Target, a wall-associated receptor kinase galacturonan-binding domain-containing protein from Pentapetalae, possibly just one domain of it: MGGIPVHTVLIANTCVNGCVISNIHVACGKFSSVLLIDPTKFKRLEYNDCLVNGGRPLANGAVISFKYVNSFRYDLSVSKVVCD

Starting nanobody: QVQLVESGGGLVQAGGSLRLSCAASGSTSGIDLMGWYRQAPGKQRDFLAVIDIDGATLYADSVKGRFTISRDNAKNTAYLQMNSLKVEDTAVYYCAAKDPDRTEMQYWGQGTQVTVSS

Structure prediction before any mutation:
Amino acid sequence: MGGIPVHTVLIANTCVNGCVISNIHVACGKFSSVLLIDPTKFKRLEYNDCLVNGGRPLANGAVISFKYVNSFRYDLSVSKVVCD
Amino acid sequence: QVQLVESGGGLVQAGGSLRLSCAASGSTSGIDLMGWYRQAPGKQRDFLAVIDIDGATLYADSVKGRFTISRDNAKNTAYLQMNSLKVEDTAVYYCAAKDPDRTEMQYWGQGTQVTVSS
């Protein structure tokens, strides 16, 4: 975006038991993006707490992908998940 | 309407290498991700790797360092380079693809058999 880097995030359900994962939260620090990300894919709830897929189930083998625009590259890590 | 055709499977000795190809045809302009999965008999289908249109990749831990996914956007083709193959890599390998708005893969190939002998 006008010389500001674009970063790609890929999140996959790789559970070997074939489980569905839901209520996925990511530790995201002070996350922001110059362009708004589709909030049904990824949104910040509060400091260091971002919600993936609106908390909806992600089937085994499914992949969420989105891009964000910031000069800073965030090290995103899963902080909460429910396996069914 | 997207069709995916895998090729490059076969019989290989343990420690060997194979390169799989997946050619996409039809209405391919909407494809965001292409990926590889495998299914051994009696087991669930496993995620292996995915690549987006800009070349960003994600690998399952079980194949990290041995398998490499790549993509030629001009040919609408994805590749899986498989090195250091093990008997446990024996499976039917499937190519898959999806549009940006989906989380689940929408399009699947018919699969190609890979058999690794000891």

The site spans the target's strand residues Thr8, Leu10, Ala12, Asn13, Gly61 to Ser65 and Lys67, with loops including Thr14, Lys41 and Leu58 to Asn60. Numbering is sequential along each chain, not an antibody scheme. All structures and outcomes here are computed, with no affinity measurements behind them. Every swap is in the binder, and each design is built on and compared with the incumbent, the best so far.

## Design 1

Q: What comes of valine 50 to alanine and aspartate 52 to asparagine in CDR2, with proline 100 to lysine in CDR3?

A: Predicted binding is greatly reduced. Ala50 no longer reaches target Val63, neutral Asn52 gives up the salt bridge to target Lys67, and position 100 loses its backbone hydrogen bond to target Lys41. Any of these losses could matter.

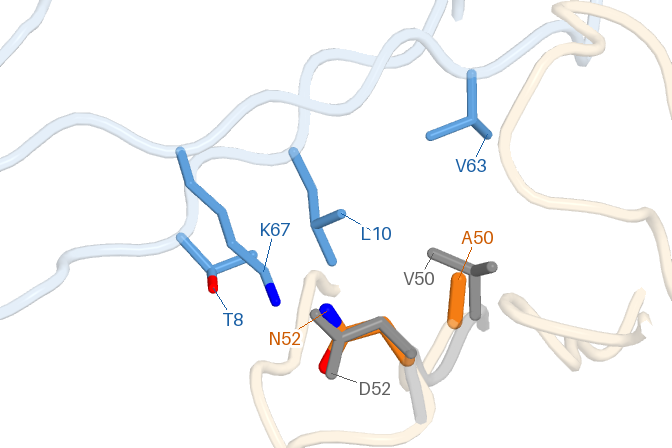
Asn52 and Ala50 near target Thr8, Leu10, Val63 and Lys67, with old side chains gray, new ones orange and target residues blue. Each close-up shows one of several predicted models, with close polar atoms joined by dashes; only those that persist from model to model count as bonds in the text.

## Design 2

Q: What about leucine 33 to phenylalanine in CDR1, aspartate 52 to methionine and threonine 103 to leucine in CDR3?

A: This ranks lower. Phe33 and Met52 add packing on target Leu10 and Ser65, and Leu103 keeps threonine's contacts. But position 52 loses its salt bridge, and hydrogen bonds to target Ser65 and Lys41 disappear. Extra nonpolar contact apparently fails to compensate.

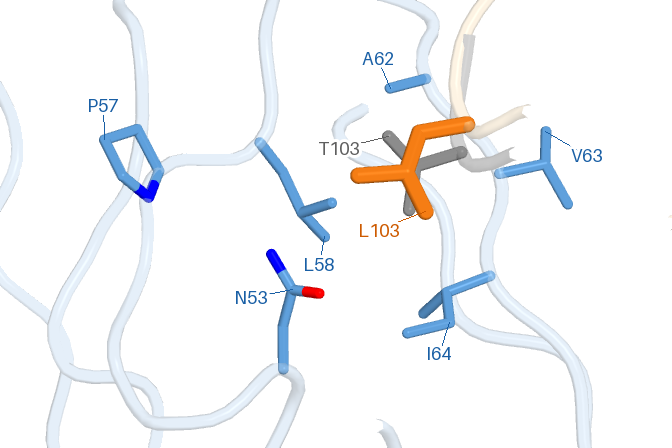
Threonine 103 to leucine, near target Leu58, Val63 and Ile64.

## Design 3

Q: How do aspartate 32 to glutamate, leucine 33 to isoleucine and glutamate 104 to aspartate fare?

A: Together they are predicted to be harmless, and the incumbent stays. Glu32 drops the hydrogen bond to target Ser65, Ile33 leaves target Val63, and shorter Asp104 only grazes target Ala59. Binder Lys98 gains packing and a hydrogen bond at Val63, perhaps offsetting those losses.

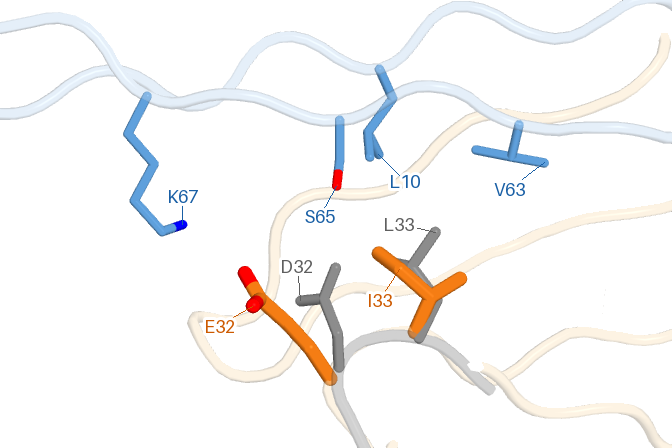
Ile33 and Glu32 near target Leu10, Val63 and Ser65.

## Design 4

Q: What follows from threonine 57 to alanine, leucine 58 to tyrosine and arginine 102 to phenylalanine?

A: The design ranks far lower and cannot be placed reliably on the target. Binder Leu58 had rested on target Leu10 and Ala12, while the other swapped residues hardly made contact. Tyrosine may fit that patch poorly, though no structure supports this.

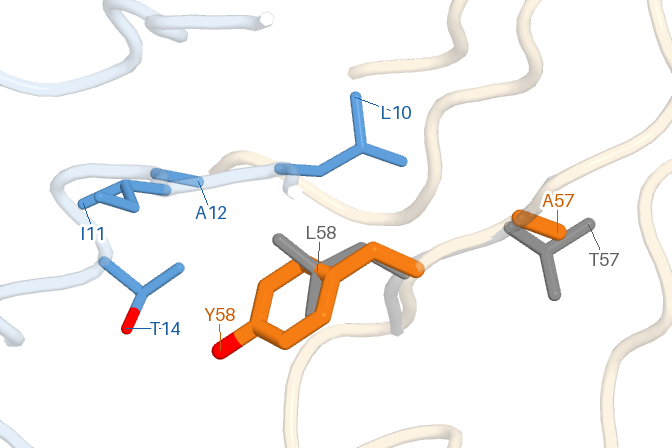
Tyr58 and Ala57 near target Leu10, Ala12 and Thr14.

## Design 5

Q: And leucine 33 to glycine, valine 50 to alanine and proline 100 to serine?

A: These are expected to hurt badly, and no dependable complex emerges. Binder Leu33 and Val50 both covered target Val63, so trimming them could leave a hollow. Replacing rigid proline may also loosen CDR3.

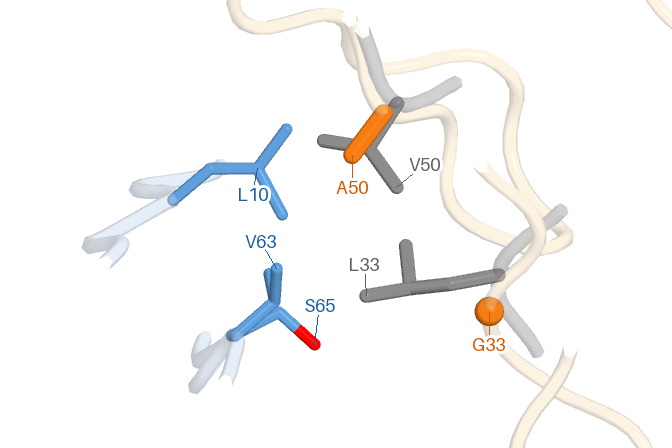
Ala50 and Gly33 near target Leu10, Val63 and Ser65.

## Design 6

Q: What happens with leucine 33 to asparagine, alanine 56 to threonine and leucine 58 to arginine?

A: Predicted binding is improved, making this the incumbent. Asn33 trades packing on target Val63 for a hydrogen bond to Ser65. Thr56 spans target Thr8 and Leu10, where alanine reached only Thr8, and Arg58 holds Leu10 but releases Ala12. Binder Asp54 gains a hydrogen bond to Thr8, and binder Lys98 settles against Val63. No swap can be credited alone.

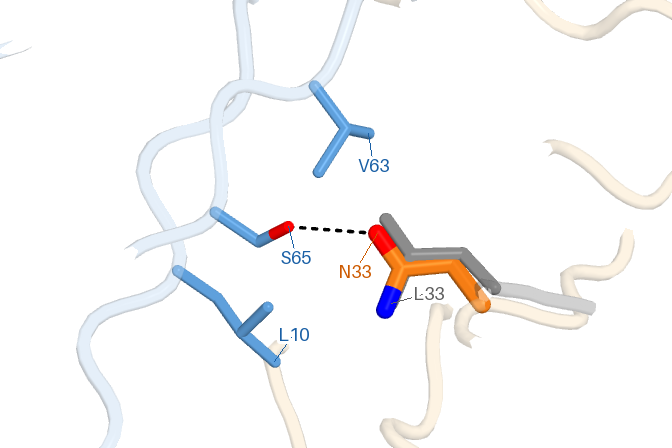
Leucine 33 to asparagine, near target Leu10, Val63 and Ser65.

## Design 7

Q: What of asparagine 33 to leucine, threonine 56 to alanine and glutamate 104 to aspartate?

A: The set is predicted to be harmful. Leu33 packs on target Leu10 and Val63 instead of bonding to Ser65, Ala56 loses Leu10, and binder Asp54 no longer bonds to target Thr8. Arg58 remains and position 104 has little contact either way, suggesting that Asn33, Thr56 or both contributed to the earlier gain.

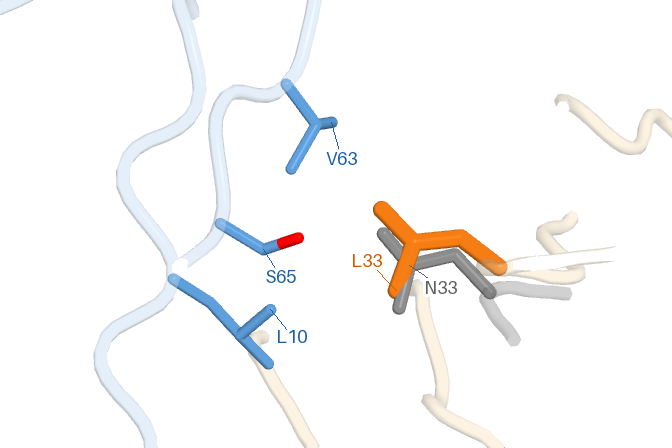
Asparagine 33 to leucine, near target Leu10, Val63 and Ser65.

## Design 8

Q: Where do aspartate 52 to asparagine, aspartate 54 to lysine and arginine 102 to leucine lead?

A: They rank much lower, with the binder's placement uncertain. Both aspartates had paired with target Lys67. Removing their negative charges and adding a positive one plausibly turns attraction into repulsion.

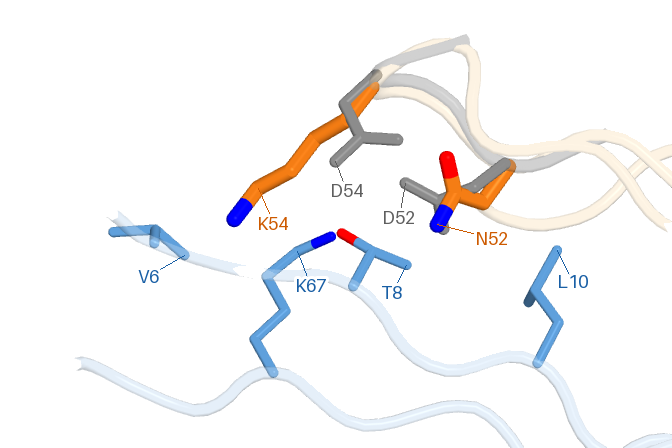
Asn52 and Lys54, laid onto the incumbent's pose, near target Thr8, Leu10 and Lys67.

## Design 9

Q: How about aspartate 52 to valine, arginine 58 to lysine and threonine 103 to leucine?

A: Predicted binding is reduced. Lys58 adds contact with target Ala12, and Leu103 preserves threonine's contacts. Val52 still touches target Thr8 and Leu10 but cannot form a salt bridge, and binder Asp54 also parts from target Lys67. Lost charge pairing is a likely cause.

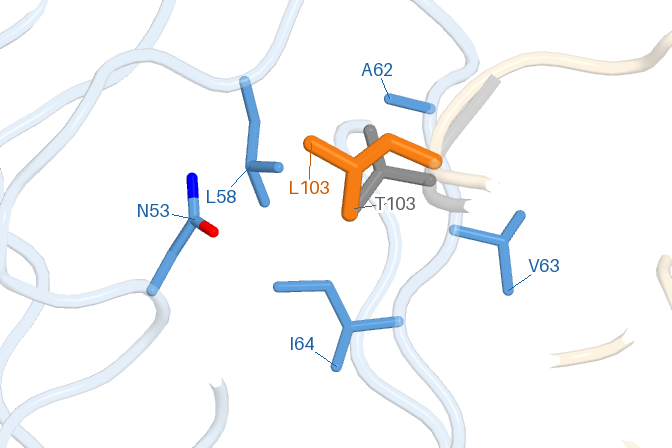
Threonine 103 to leucine, near target Leu58, Ala62, Val63 and Ile64.

## Design 10

Q: What results from aspartate 54 to threonine, threonine 56 to isoleucine and arginine 58 to valine?

A: They are predicted to be very harmful. Ile56 and Val58 maintain the packing on target Leu10. Thr54, however, loses the hydrogen bond to target Thr8 and the salt bridge to Lys67, and binder Asp52 lets go of Lys67 too. The aspartates seem to work as a pair.

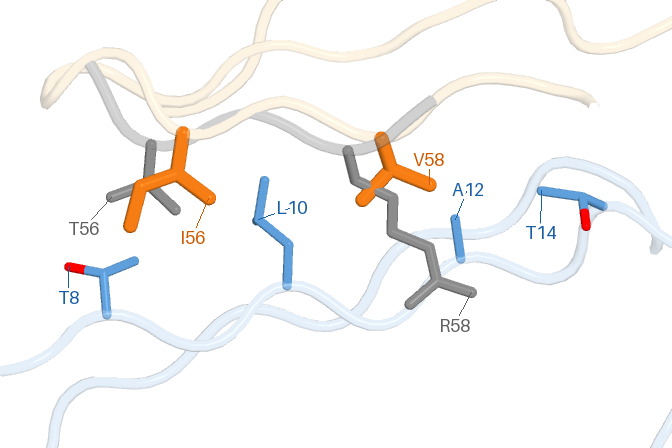
Ile56 and Val58 near target Thr8, Leu10 and Ala12.

## Design 11

Q: What do aspartate 32 to glutamate, arginine 102 to tyrosine and threonine 103 to serine do?

A: This ranks higher and becomes the incumbent. Ser103 sheds packing on target Leu58 and Ile64 but keeps its backbone bond to Val63. Tyr102, like arginine, only brushes Val63, and binder positions 32 and 33 both lose their bonds to target Ser65.

The gains lie elsewhere: binder Val50 reaches target Leu10, binder Ala60 meets target Thr14, and binder Lys98 bonds to the Val63 backbone. The nanobody may sit better overall, though the swapped residues' own contacts do not explain why.

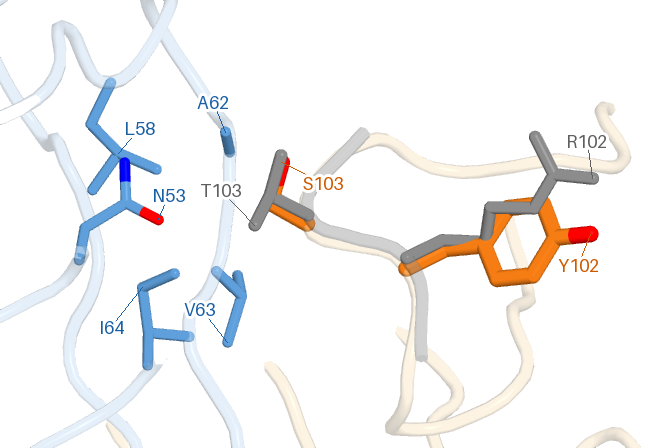
Ser103 and Tyr102 near target Leu58, Val63 and Ile64.

## Design 12

Q: What about valine 50 to isoleucine, aspartate 54 to leucine and threonine 56 to histidine?

A: Predicted binding is sharply reduced, with no trustworthy arrangement of the pair. Leucine cannot reproduce Asp54's polar bonds to target Thr8 and Lys67, and larger residues at 50 and 56 might crowd target Leu10.

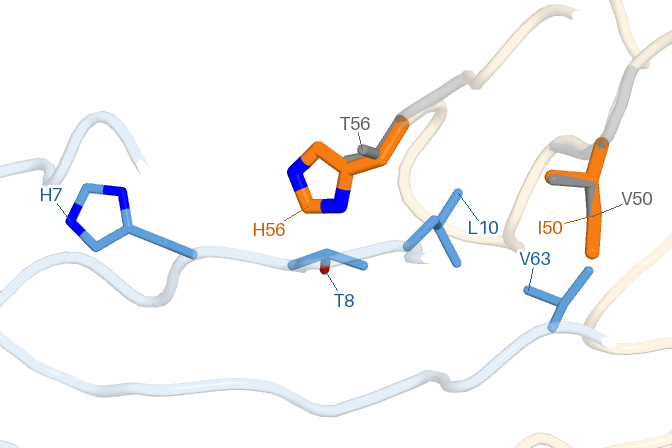
His56 and Ile50, laid onto the incumbent's pose, near target Thr8, Leu10 and Val63.

## Design 13

Q: How do arginine 58 to alanine, lysine 98 to threonine and aspartate 101 to threonine compare?

A: They rank far lower. Ala58 scarcely reaches target Leu10, Thr98 loses lysine's packing and hydrogen bond at target Val63, and Thr101 forfeits a salt bridge to target Lys41. Shorter or uncharged side chains appear to weaken several parts of the interface at once.

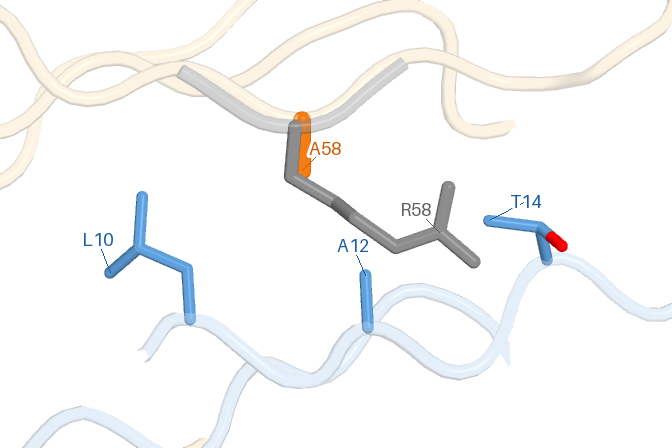
Arginine 58 to alanine, near target Leu10, Ala12 and Thr14.

## Design 14

Q: What comes of asparagine 33 to glutamine, aspartate 101 to glutamine and serine 103 to tyrosine?

A: The combination is expected to hurt greatly, and the binding position is unresolved. Gln101 lacks the charge that paired with target Lys41. A bulky ring at 103 could also disturb the close backbone pairing with target Val63.

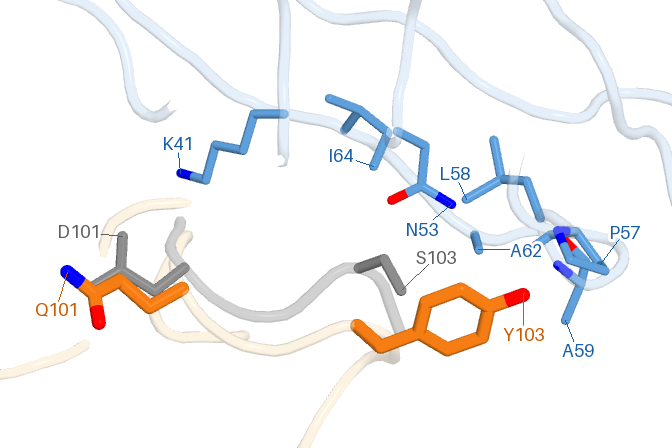
Tyr103 and Gln101, laid onto the incumbent's pose, near target Lys41, Leu58 and Ile64.

## Design 15

Q: And arginine 58 to tryptophan, proline 100 to threonine and tyrosine 102 to threonine?

A: This ranks much lower. Trp58 spreads across target Leu10, Ala12 and Thr14, but Thr100 loses the backbone bond to target Lys41. Binder Val50, Asp54 and Ala60 also lose contacts, so the large ring or an altered CDR3 may shift the nanobody.

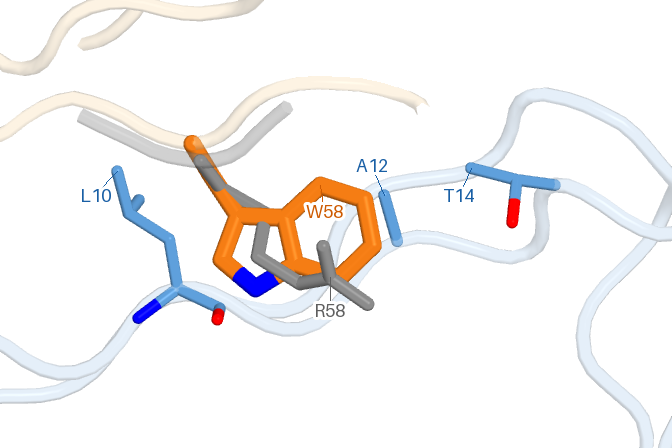
Arginine 58 to tryptophan, near target Leu10, Ala12 and Thr14.

## Design 16

Q: What follows from threonine 56 to asparagine, aspartate 101 to tyrosine and tyrosine 102 to phenylalanine?

A: Predicted binding is reduced. Asn56 gains a hydrogen bond to target Thr8 but leaves Leu10, while Phe102 stays peripheral. Tyr101 cannot sustain the salt bridge to target Lys41, and binder Asp52 separates from target Lys67. Those losses probably outweigh the new bond.

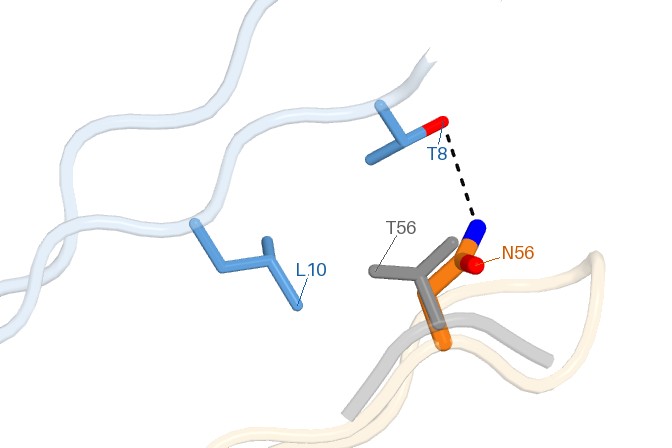
Threonine 56 to asparagine, near target Thr8 and Leu10.

## Design 17

Q: What happens with aspartate 52 to proline, arginine 58 to serine and tyrosine 102 to valine?

A: They are predicted to be very harmful, and no convincing complex forms. Proline removes a charge facing target Lys67 and may distort CDR2, while serine is probably too short to cover target Leu10.

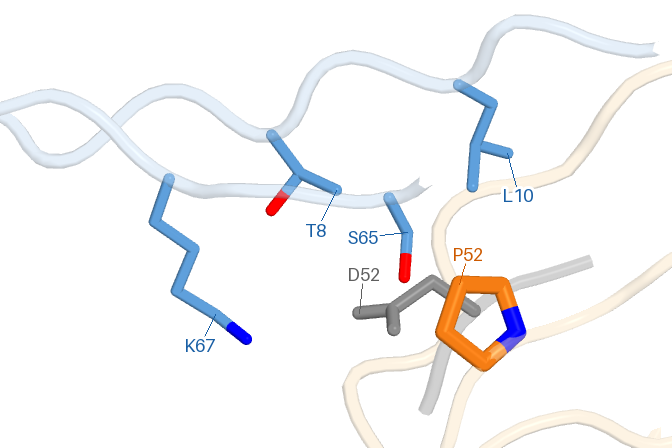
Aspartate 52 to proline, near target Thr8, Leu10 and Lys67.

## What the predictions favor

Design 11 is the best overall, ranking far above the start with a confidently modelled interface. It carries Asn33, Thr56 and Arg58 from design 6, plus Glu32, Tyr102 and Ser103.

Its sequence: QVQLVESGGGLVQAGGSLRLSCAASGSTSGIENMGWYRQAPGKQRDFLAVIDIDGTTRYADSVKGRFTISRDNAKNTAYLQMNSLKVEDTAVYYCAAKDPDYSEMQYWGQGTQVTVSS

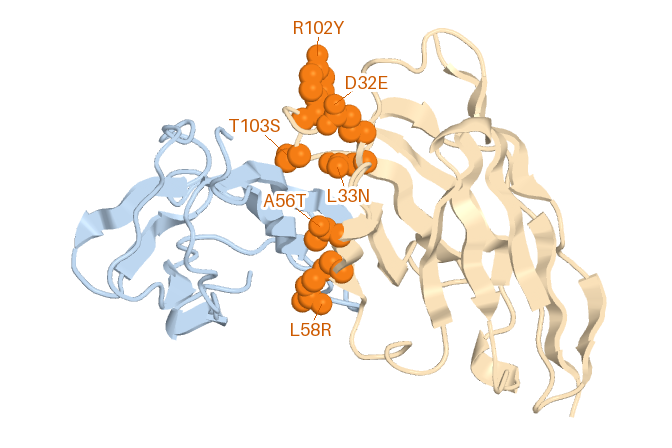
The final complex, with the target pale blue, the binder pale orange and side chains that differ from the start as orange spheres.

Because swaps always came in groups, preferences at single positions are inferences. The predictions favor acidic side chains facing the target's lysines: binder Asp52 and Asp54 at Lys67, and Asp101 at Lys41. Every design replacing one of them ranks lower.

Over target Thr8, Leu10 and Val63, they favor moderate packing from binder Val50 and Thr56 and from the long side chains of Arg58 and Lys98. In CDR3, they favor Pro100, whose backbone bonds to target Lys41, and a small residue at 103, whose backbone pairs with target Val63. Binder Tyr37 and Phe47, never varied, add framework contacts at target Gly61, Ala12 and Thr14.

The changes to avoid, by these predictions, are trading the aspartates for nonpolar packing, shrinking binder Val50, replacing Pro100, and putting very small or aromatic residues at binder position 58.